A helical minibinder for a Lacticaseibacillus prebacteriocin

The binder covers a mostly helical surface of this prebacteriocin, where aromatic and aliphatic side chains lie among polar and charged ones. Every structure and outcome here comes from computational prediction, and none from an assay.

Target: MTDKRETLMSMLSKAYANPTIKAEPALRALIETNAKKVDEGDDDKAYVTAVTQLSHDISKYYLIHHAVPEELVAVFNYIKKDVPAADIDAAHYRAQALAAGLIAIPIVWGH

Starting binder: SLTDEQIKNLIYYLAMSVYAAKGNVDDELERQVRDAYERYRDSDNEEIREIAVELLRILEASQ

A model of the two together, with the target as the first chain:
């Protein structure tokens, strides 16, 4: 877990250093808030919770603004494998995701 | 059944996944997007209908 967290913090740091991103309050706040959550987590559950929220915040930004800076696209792609996603072993992973409110009902994919 | 908030979060996630794929949307992601669109295009919630339609537009623009 340490390597993933360190890599993610480095990527968030890189995104934060971009003057265009830093100048936009919504993007600055997105990065600051989520970097705190990633840094505060100390186990696998805390990490999954943090990257799930980060994934949601990026996705919501995209739908509102119709674009996402490339640094945050890279972040999204990096964390995607650890977010409860639709192309996973649905039975096992979706039970955890439903408790967190992140994905559709467990059998949506099997209809 | 899912709450409206859960449905919106799913649609947000799928839309970003298509955008982040940079034109390399695989068959599984396409299937998930089309299923979500078909399931929610007629939702009672106007916002959910709107973002479901936008999700399909995003997929089609990516192809």
């Amino acid at each position: 877990m340490t390597d993933k967290r360190e890599t993610l913090m480095s990527m968030l740091s890189k995104a934060y250093a971009n003057p265009t991103i830093k100048a936009e309050p919504a993007l600055r706040a997105l990065i600051e808030t989520n970097a705190k959550k990633v840094d505060e987590g100390d186990d696998d559950k805390a990490y999954v919770t943090a990257v799930t929220q980060l994934s949601h915040d990026i996705s919501k930004y995209y739908l509102i603004h119709h674009a996402v800076p490339e640094e945050l696209v890279a972040v999204f792609n990096y964390i995607k494998k650890d977010v409860p996603a639709a192309d996973i072993d649905a039975a096992h992973y979706r039970a955890q995701a439903l408790a967190a409110g992140l994905i559709a009902i467990p059998i949506v994919w099997g209809h | 059944s899912l709450t409206d908030e859960q449905i919106k979060n799913l649609i947000y996630y799928l839309a970003m996944s298509v955008y982040a794929a940079k034109g390399n949307v695989d068959d599984e992601l396409e299937r998930q997007v089309r299923d979500a669109y078909e399931r929610y295009r007629d939702s009672d919630n106007e916002e959910i209908r709107e973002i479901a339609v936008e999700l399909l537009r995003i997929l089609e623009a990516s192809q």

The binder has three helices and lays the first across the target. Its M16 sits among target residues I58, S59, Y62, V68, V73 and F76, flanked by three binder tyrosines, Y12, Y13 and Y19. Each variant is made from, and compared with, the best design so far, called the incumbent.

In comparison to the starting incumbent, the binder carrying S1K and Q32V shows a predicted loss of affinity. Position 1, at the binder's tip, has no steady target contact as either residue, and V32 in helix 2 only grazes target L102. The pose shifts, bringing binder E54 to target L63 and H66 while binder S17 leaves target F76. Neither mutation can be blamed individually, and both are dropped.

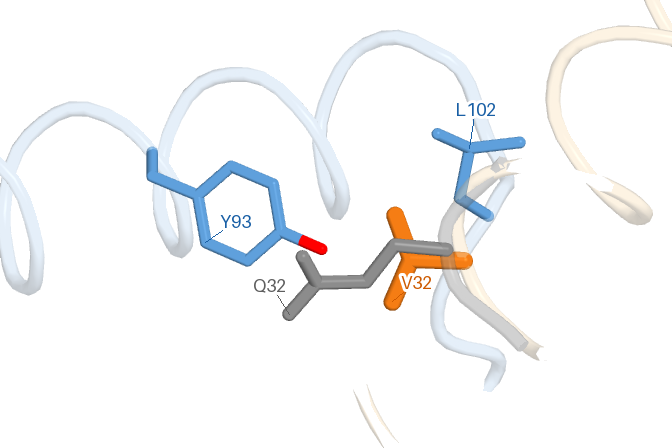
Q32V near target Y93 and L102, with the old binder laid onto the new pose, the old side chain gray, the new one orange and target residues blue. These views use one predicted model apiece and draw its polar contacts as dashes; a bond that most other predictions lack is treated as absent in the text.

For Y12W with Y19H, the predicted outcome is essentially no change in affinity. Tryptophan lies against target S59, K60 and L63, just as tyrosine does. The smaller H19 keeps target Y62 but gives up V73 and V68, including a hydrogen bond to the V68 backbone. Those contacts may be dispensable, or offset elsewhere in the shifted pose. The incumbent stays.

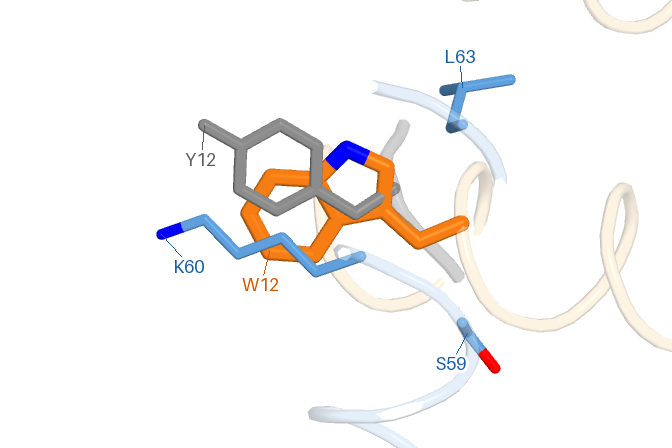
Y12W beside target S59, K60 and L63.

Once Y13F is introduced, the modelled interaction strengthens. The tyrosine rests against target F76 and K80; phenylalanine keeps both and adds S55 and V83 as the pose adjusts. The two side chains differ only by a hydroxyl, which is costly to bury without a hydrogen-bond partner, so the plain ring probably settles better into this largely nonpolar site. This variant becomes the incumbent.

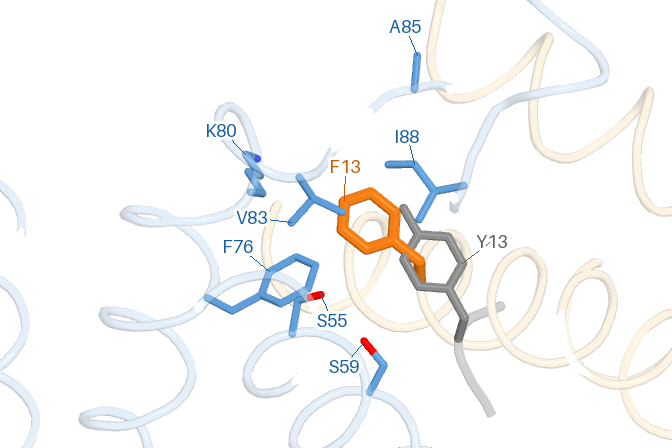
Y13F among target S55, F76, K80 and V83.

E28S is flagged as likely to leave affinity unchanged. Neither glutamate nor serine at this helix 2 position makes steady contact with the target, so removing the charge plausibly matters little, although the pose moves. E28 is retained.

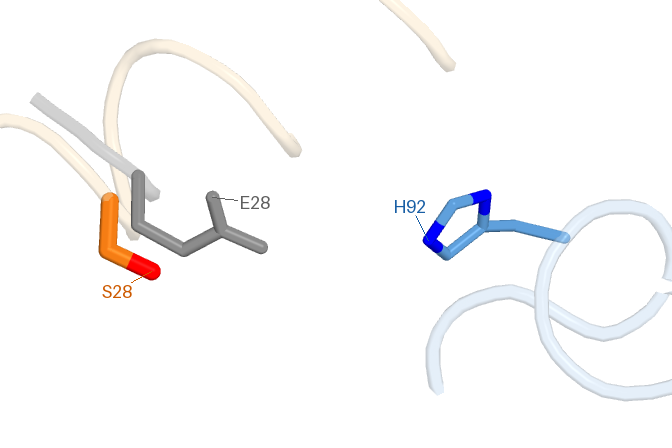
E28S with target H92.

With Q32L and Y40F, the predicted grip on the target is far looser than before. Both mutations make helix 2 more hydrophobic, yet L32 merely brushes target Y93, and position 40 has no steady contact before or after. The pose shifts, but the contacts do not explain so large a loss. Both mutations are discarded.

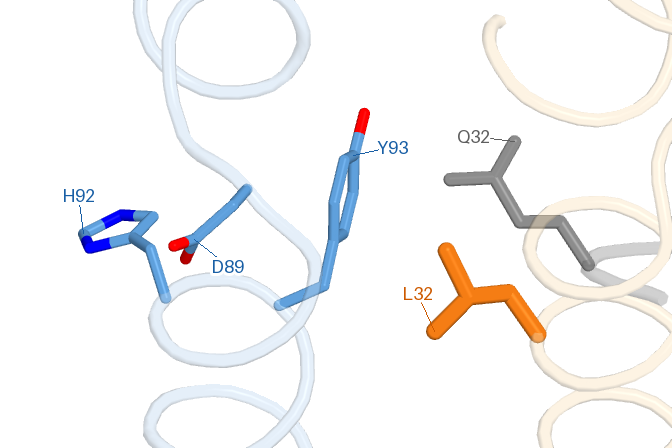
Q32L near target D89, H92 and Y93.

Relative to the incumbent, the binder carrying Y19K shows about the same computed affinity. Tyrosine covers target Y62, A67, V68 and V73 and hydrogen-bonds to the V68 backbone, whereas lysine touches only Y62 and V68. Its methylene chain may stand in for part of the ring, and binder I51 regains a contact with target L63. Y19 stays.

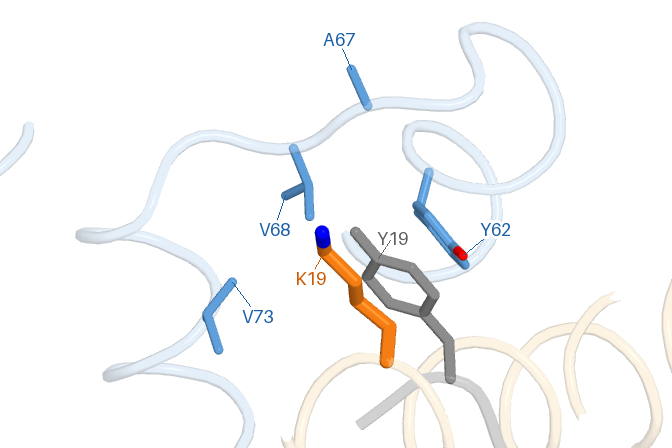
Y19K against target Y62, A67, V68 and V73.

The prediction for F13Y with A20E is a large loss of affinity. No reliable pose emerges, so there are no new contacts to read. Tyrosine at 13 is compatible with the starting complex, which casts more suspicion on A20E. The alanine lies against target F76, with its backbone hydrogen-bonded to target N77, and a longer, charged side chain may not fit there. The pair is rejected.

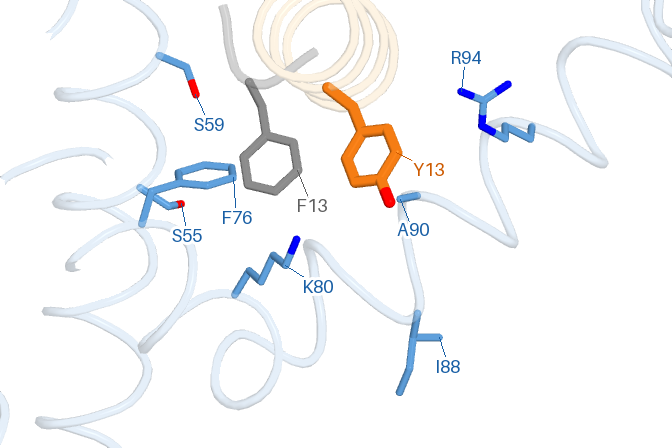
F13Y with target S55, S59, F76 and K80.

When K22R and Y40P are introduced, the modelled interaction weakens sharply. K22, in the loop after helix 1, forms a salt bridge with target E70; arginine keeps the charge but only skims E70 and V73. Position 40 remains out of steady contact, but proline lacks the amide hydrogen that a helix needs and may distort helix 2. Either could account for the loss, and neither is kept.

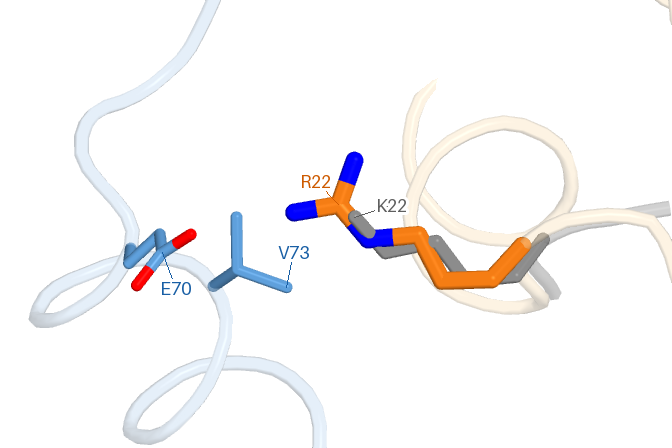
K22R near target E70 and V73.

M16W with Q32E is flagged for a probable large loss of affinity, and the complex cannot be modelled with confidence. The flexible methionine fits between target I58, Y62, V73 and F76, where a rigid double ring may be too bulky. That is the likelier cause, since Q32 has no steady target contact, though the pair does not isolate it. The incumbent stands.

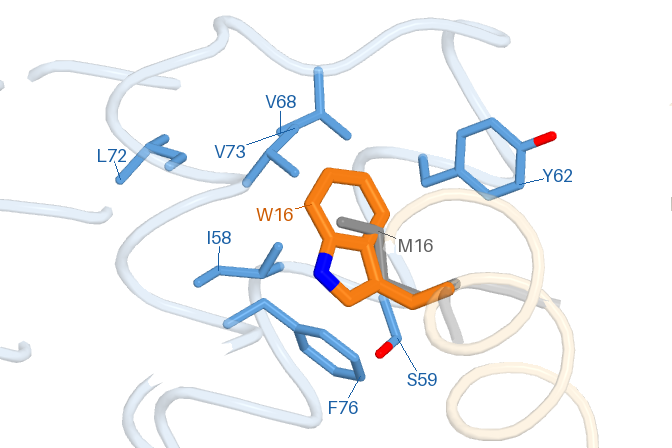
M16W among target I58, Y62, V73 and F76, with the variant laid onto the earlier design's pose.

The variant with N9H and L10Y has a tighter predicted grip than before. Histidine preserves the asparagine's contact with target H56 and adds a hydrogen bond to it. Tyrosine keeps the leucine's contact with target I88 and reaches on to H92. In the shifted pose, binder R31 also forms a salt bridge with target D89. The broader footprint may explain the gain, and both mutations pass into the new incumbent.

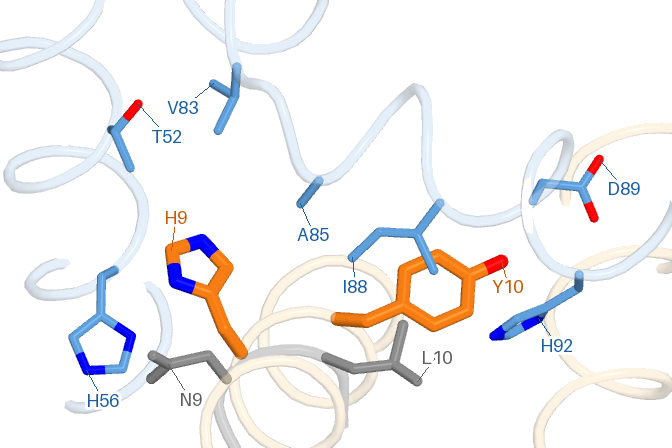
N9H and L10Y with target H56, I88, D89 and H92.

Compared with this incumbent, the binder carrying M16K shows a large predicted loss of affinity. No dependable pose remains. Lysine resembles methionine in length and flexibility, but it would bring a charge into the hydrophobic pocket lined by target I58, V68, V73 and F76. The cost of stripping water from that charge is the likely cause, and M16 stays.

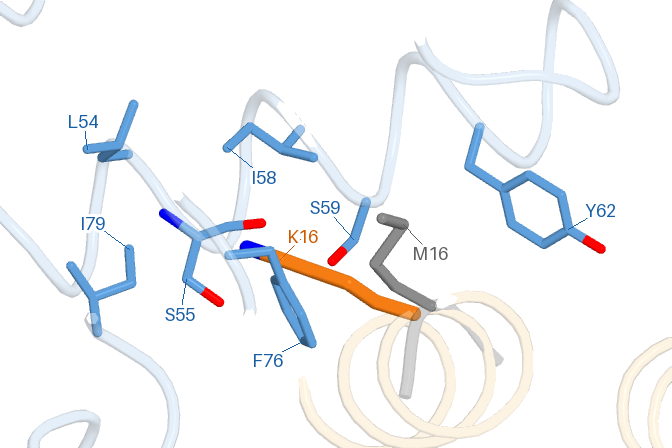
M16K near target I58, Y62 and F76, with the variant laid onto the earlier design's pose.

For F13D, the predicted outcome is a steep drop in affinity. Phenylalanine here contacts target F76, K80, V83, A85 and A86. Aspartate abandons all of these and hydrogen-bonds to target S55, H56 and S59, while the salt bridge from binder R31 disappears. The new polar bonds apparently cannot repay the loss of a buried ring, so F13 is kept.

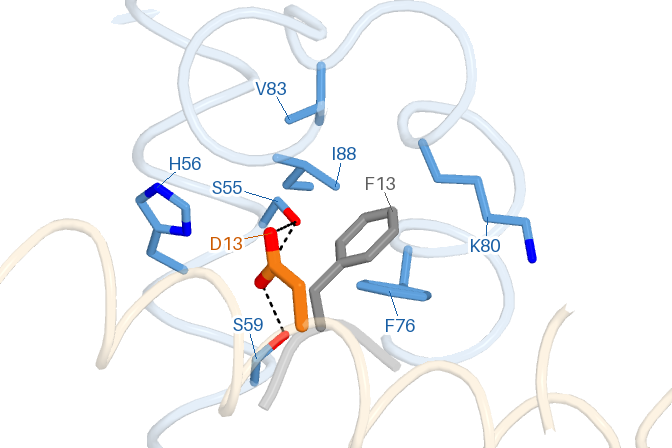
F13D among target S55, H56, S59, F76 and V83.

With Y19H and A20K in place, the modelled interaction weakens greatly, and the binder has no well-defined pose. H19 appears in an earlier variant without an overall penalty, so A20K is the stronger suspect. Like glutamate, lysine puts a long, charged side chain where alanine meets target F76; a failure with either charge suggests crowding or poor solvation. Neither mutation is adopted.

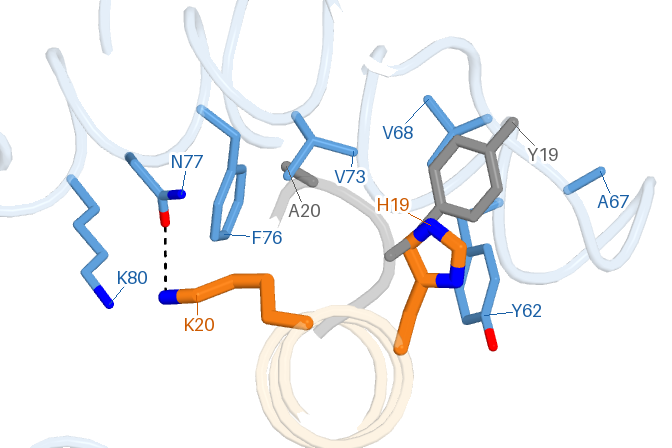
Y19H and A20K with target Y62, V68, V73, F76 and N77.

L2Q with M16F is flagged for a likely large fall in affinity. Q2 loses the leucine's faint contact with target I88 and H92. F16 touches the same target residues as methionine, but binder A15 parts from target Y62, and binder Y19 from target A67. A rigid ring may fill the pocket while propping its neighbours away, although L2Q could contribute. The incumbent is unchanged.

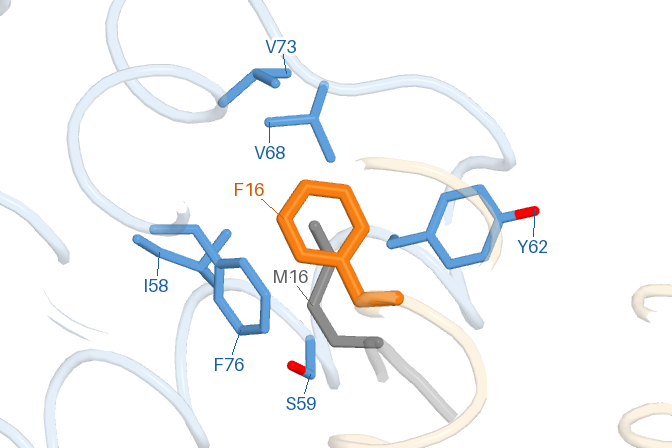
M16F among target I58, S59, Y62, V68, V73 and F76.

The Y10R variant's predicted grip is no tighter or looser than before. Arginine holds on to target I88 but not H92, and the bridge between binder R31 and target D89 is lost. Binder D35 also moves away from D89, perhaps relieving a repulsion in compensation. Position 10 evidently can do without a ring, but with no gain on offer, Y10 stays.

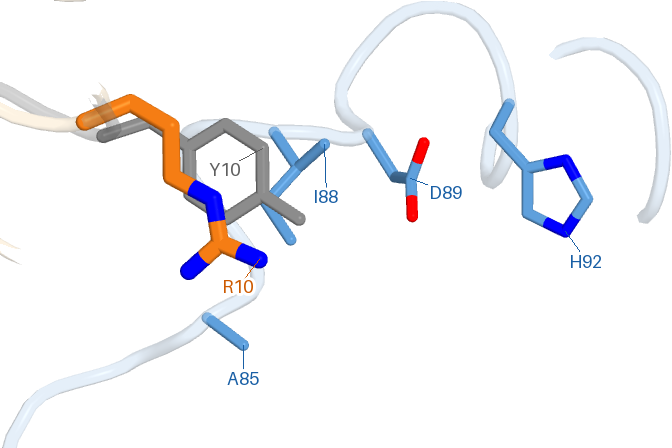
Y10R near target A85, I88, D89 and H92.

Against the incumbent, the binder carrying H9F and Y12R shows a gain in computed affinity. F9 gives up the hydrogen bond to target H56 but rests on T52, H56 and V83. R12 keeps target K60 and L63, presumably through its aliphatic stem, and releases H56 and S59. It forms no salt bridge, so the contacts offer no clear reason to favor it. The two mutations enter the incumbent together.

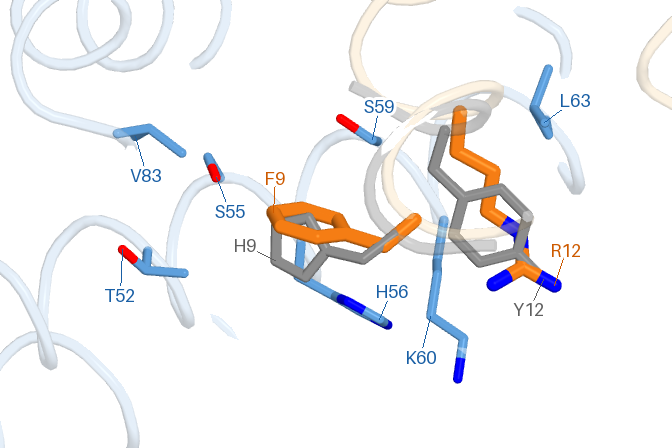
H9F and Y12R with target T52, H56, K60, L63 and V83.

For F9W with A20I, the predicted outcome is a large loss of affinity. Both side chains gain contacts: W9 adds target P84, A85 and I88 and a hydrogen bond to S55, while I20 spreads from F76 onto V73, N77 and K80. However, the backbone hydrogen bond from position 20 to target N77 is gone, and binder Y19 leaves target A67 and V73. Extra bulk may be lifting this end of the helix, though either mutation could be responsible. Both are dropped.

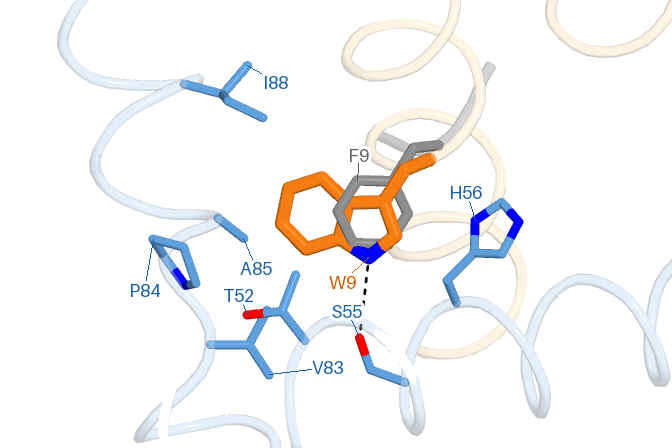
F9W among target T52, S55, H56, V83 and I88.

Once F9N is introduced, the modelled interaction persists almost unaltered. Asparagine trades the ring's contacts with target T52 and V83 for a hydrogen bond to H56, apparently an even exchange. This hints that the earlier gain owes more to R12 than to F9, although Y12R is never tested alone. F9 is retained.

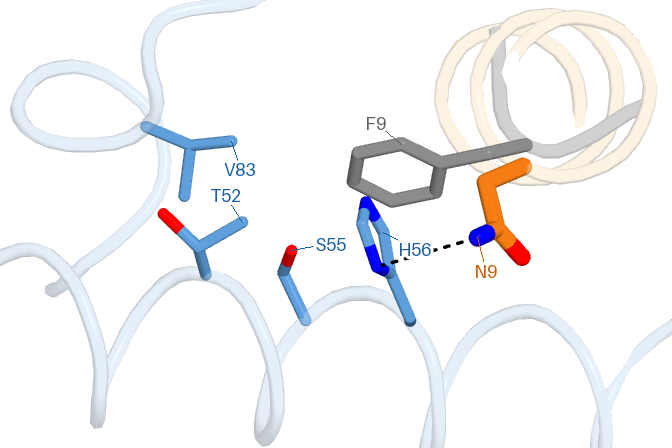
F9N beside target T52, S55, H56 and V83.

The best design overall differs from the start by N9F, L10Y, Y12R and Y13F, all in helix 1. Its modelled interface is confident, and its predicted binding is far stronger than that of the starting binder.

Final binder: SLTDEQIKFYIRFLAMSVYAAKGNVDDELERQVRDAYERYRDSDNEEIREIAVELLRILEASQ

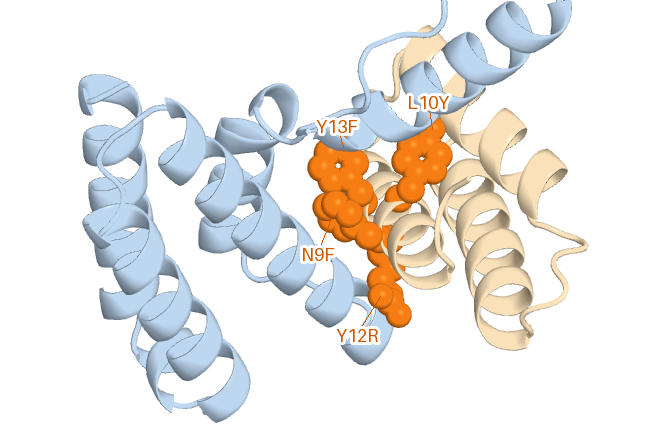
The whole final complex, with the target pale blue, the binder pale orange and the side chains that differ from the start as orange spheres.

The predictions favor a helix anchored by binder positions 13 and 16. Position 13 suits phenylalanine, against target F76, K80 and V83, better than tyrosine and far better than aspartate. Position 16 suits a flexible, nonpolar methionine in the pocket formed by target I58, Y62, V68, V73 and F76; lysine fares badly there, as do the paired variants containing aromatic rings. Alanine is the safest choice at 20, close against target F76 and N77, since every variant with a larger residue there loses heavily, albeit always with a second mutation.

The surrounding binder positions allow more latitude. The predictions accept phenylalanine or asparagine at 9 beside target H56, tyrosine or arginine at 10 over target I88, and tyrosine or lysine at 19 along target Y62 and V68. They favor arginine at 12, over target K60 and L63, on evidence shared with position 9. More tentatively, they favor keeping binder K22 opposite target E70 and leaving binder Q32 and Y40 alone. Above all, they argue against burying charge in the hydrophobic centre, or adding bulk that gains contacts at the expense of the helix's close fit.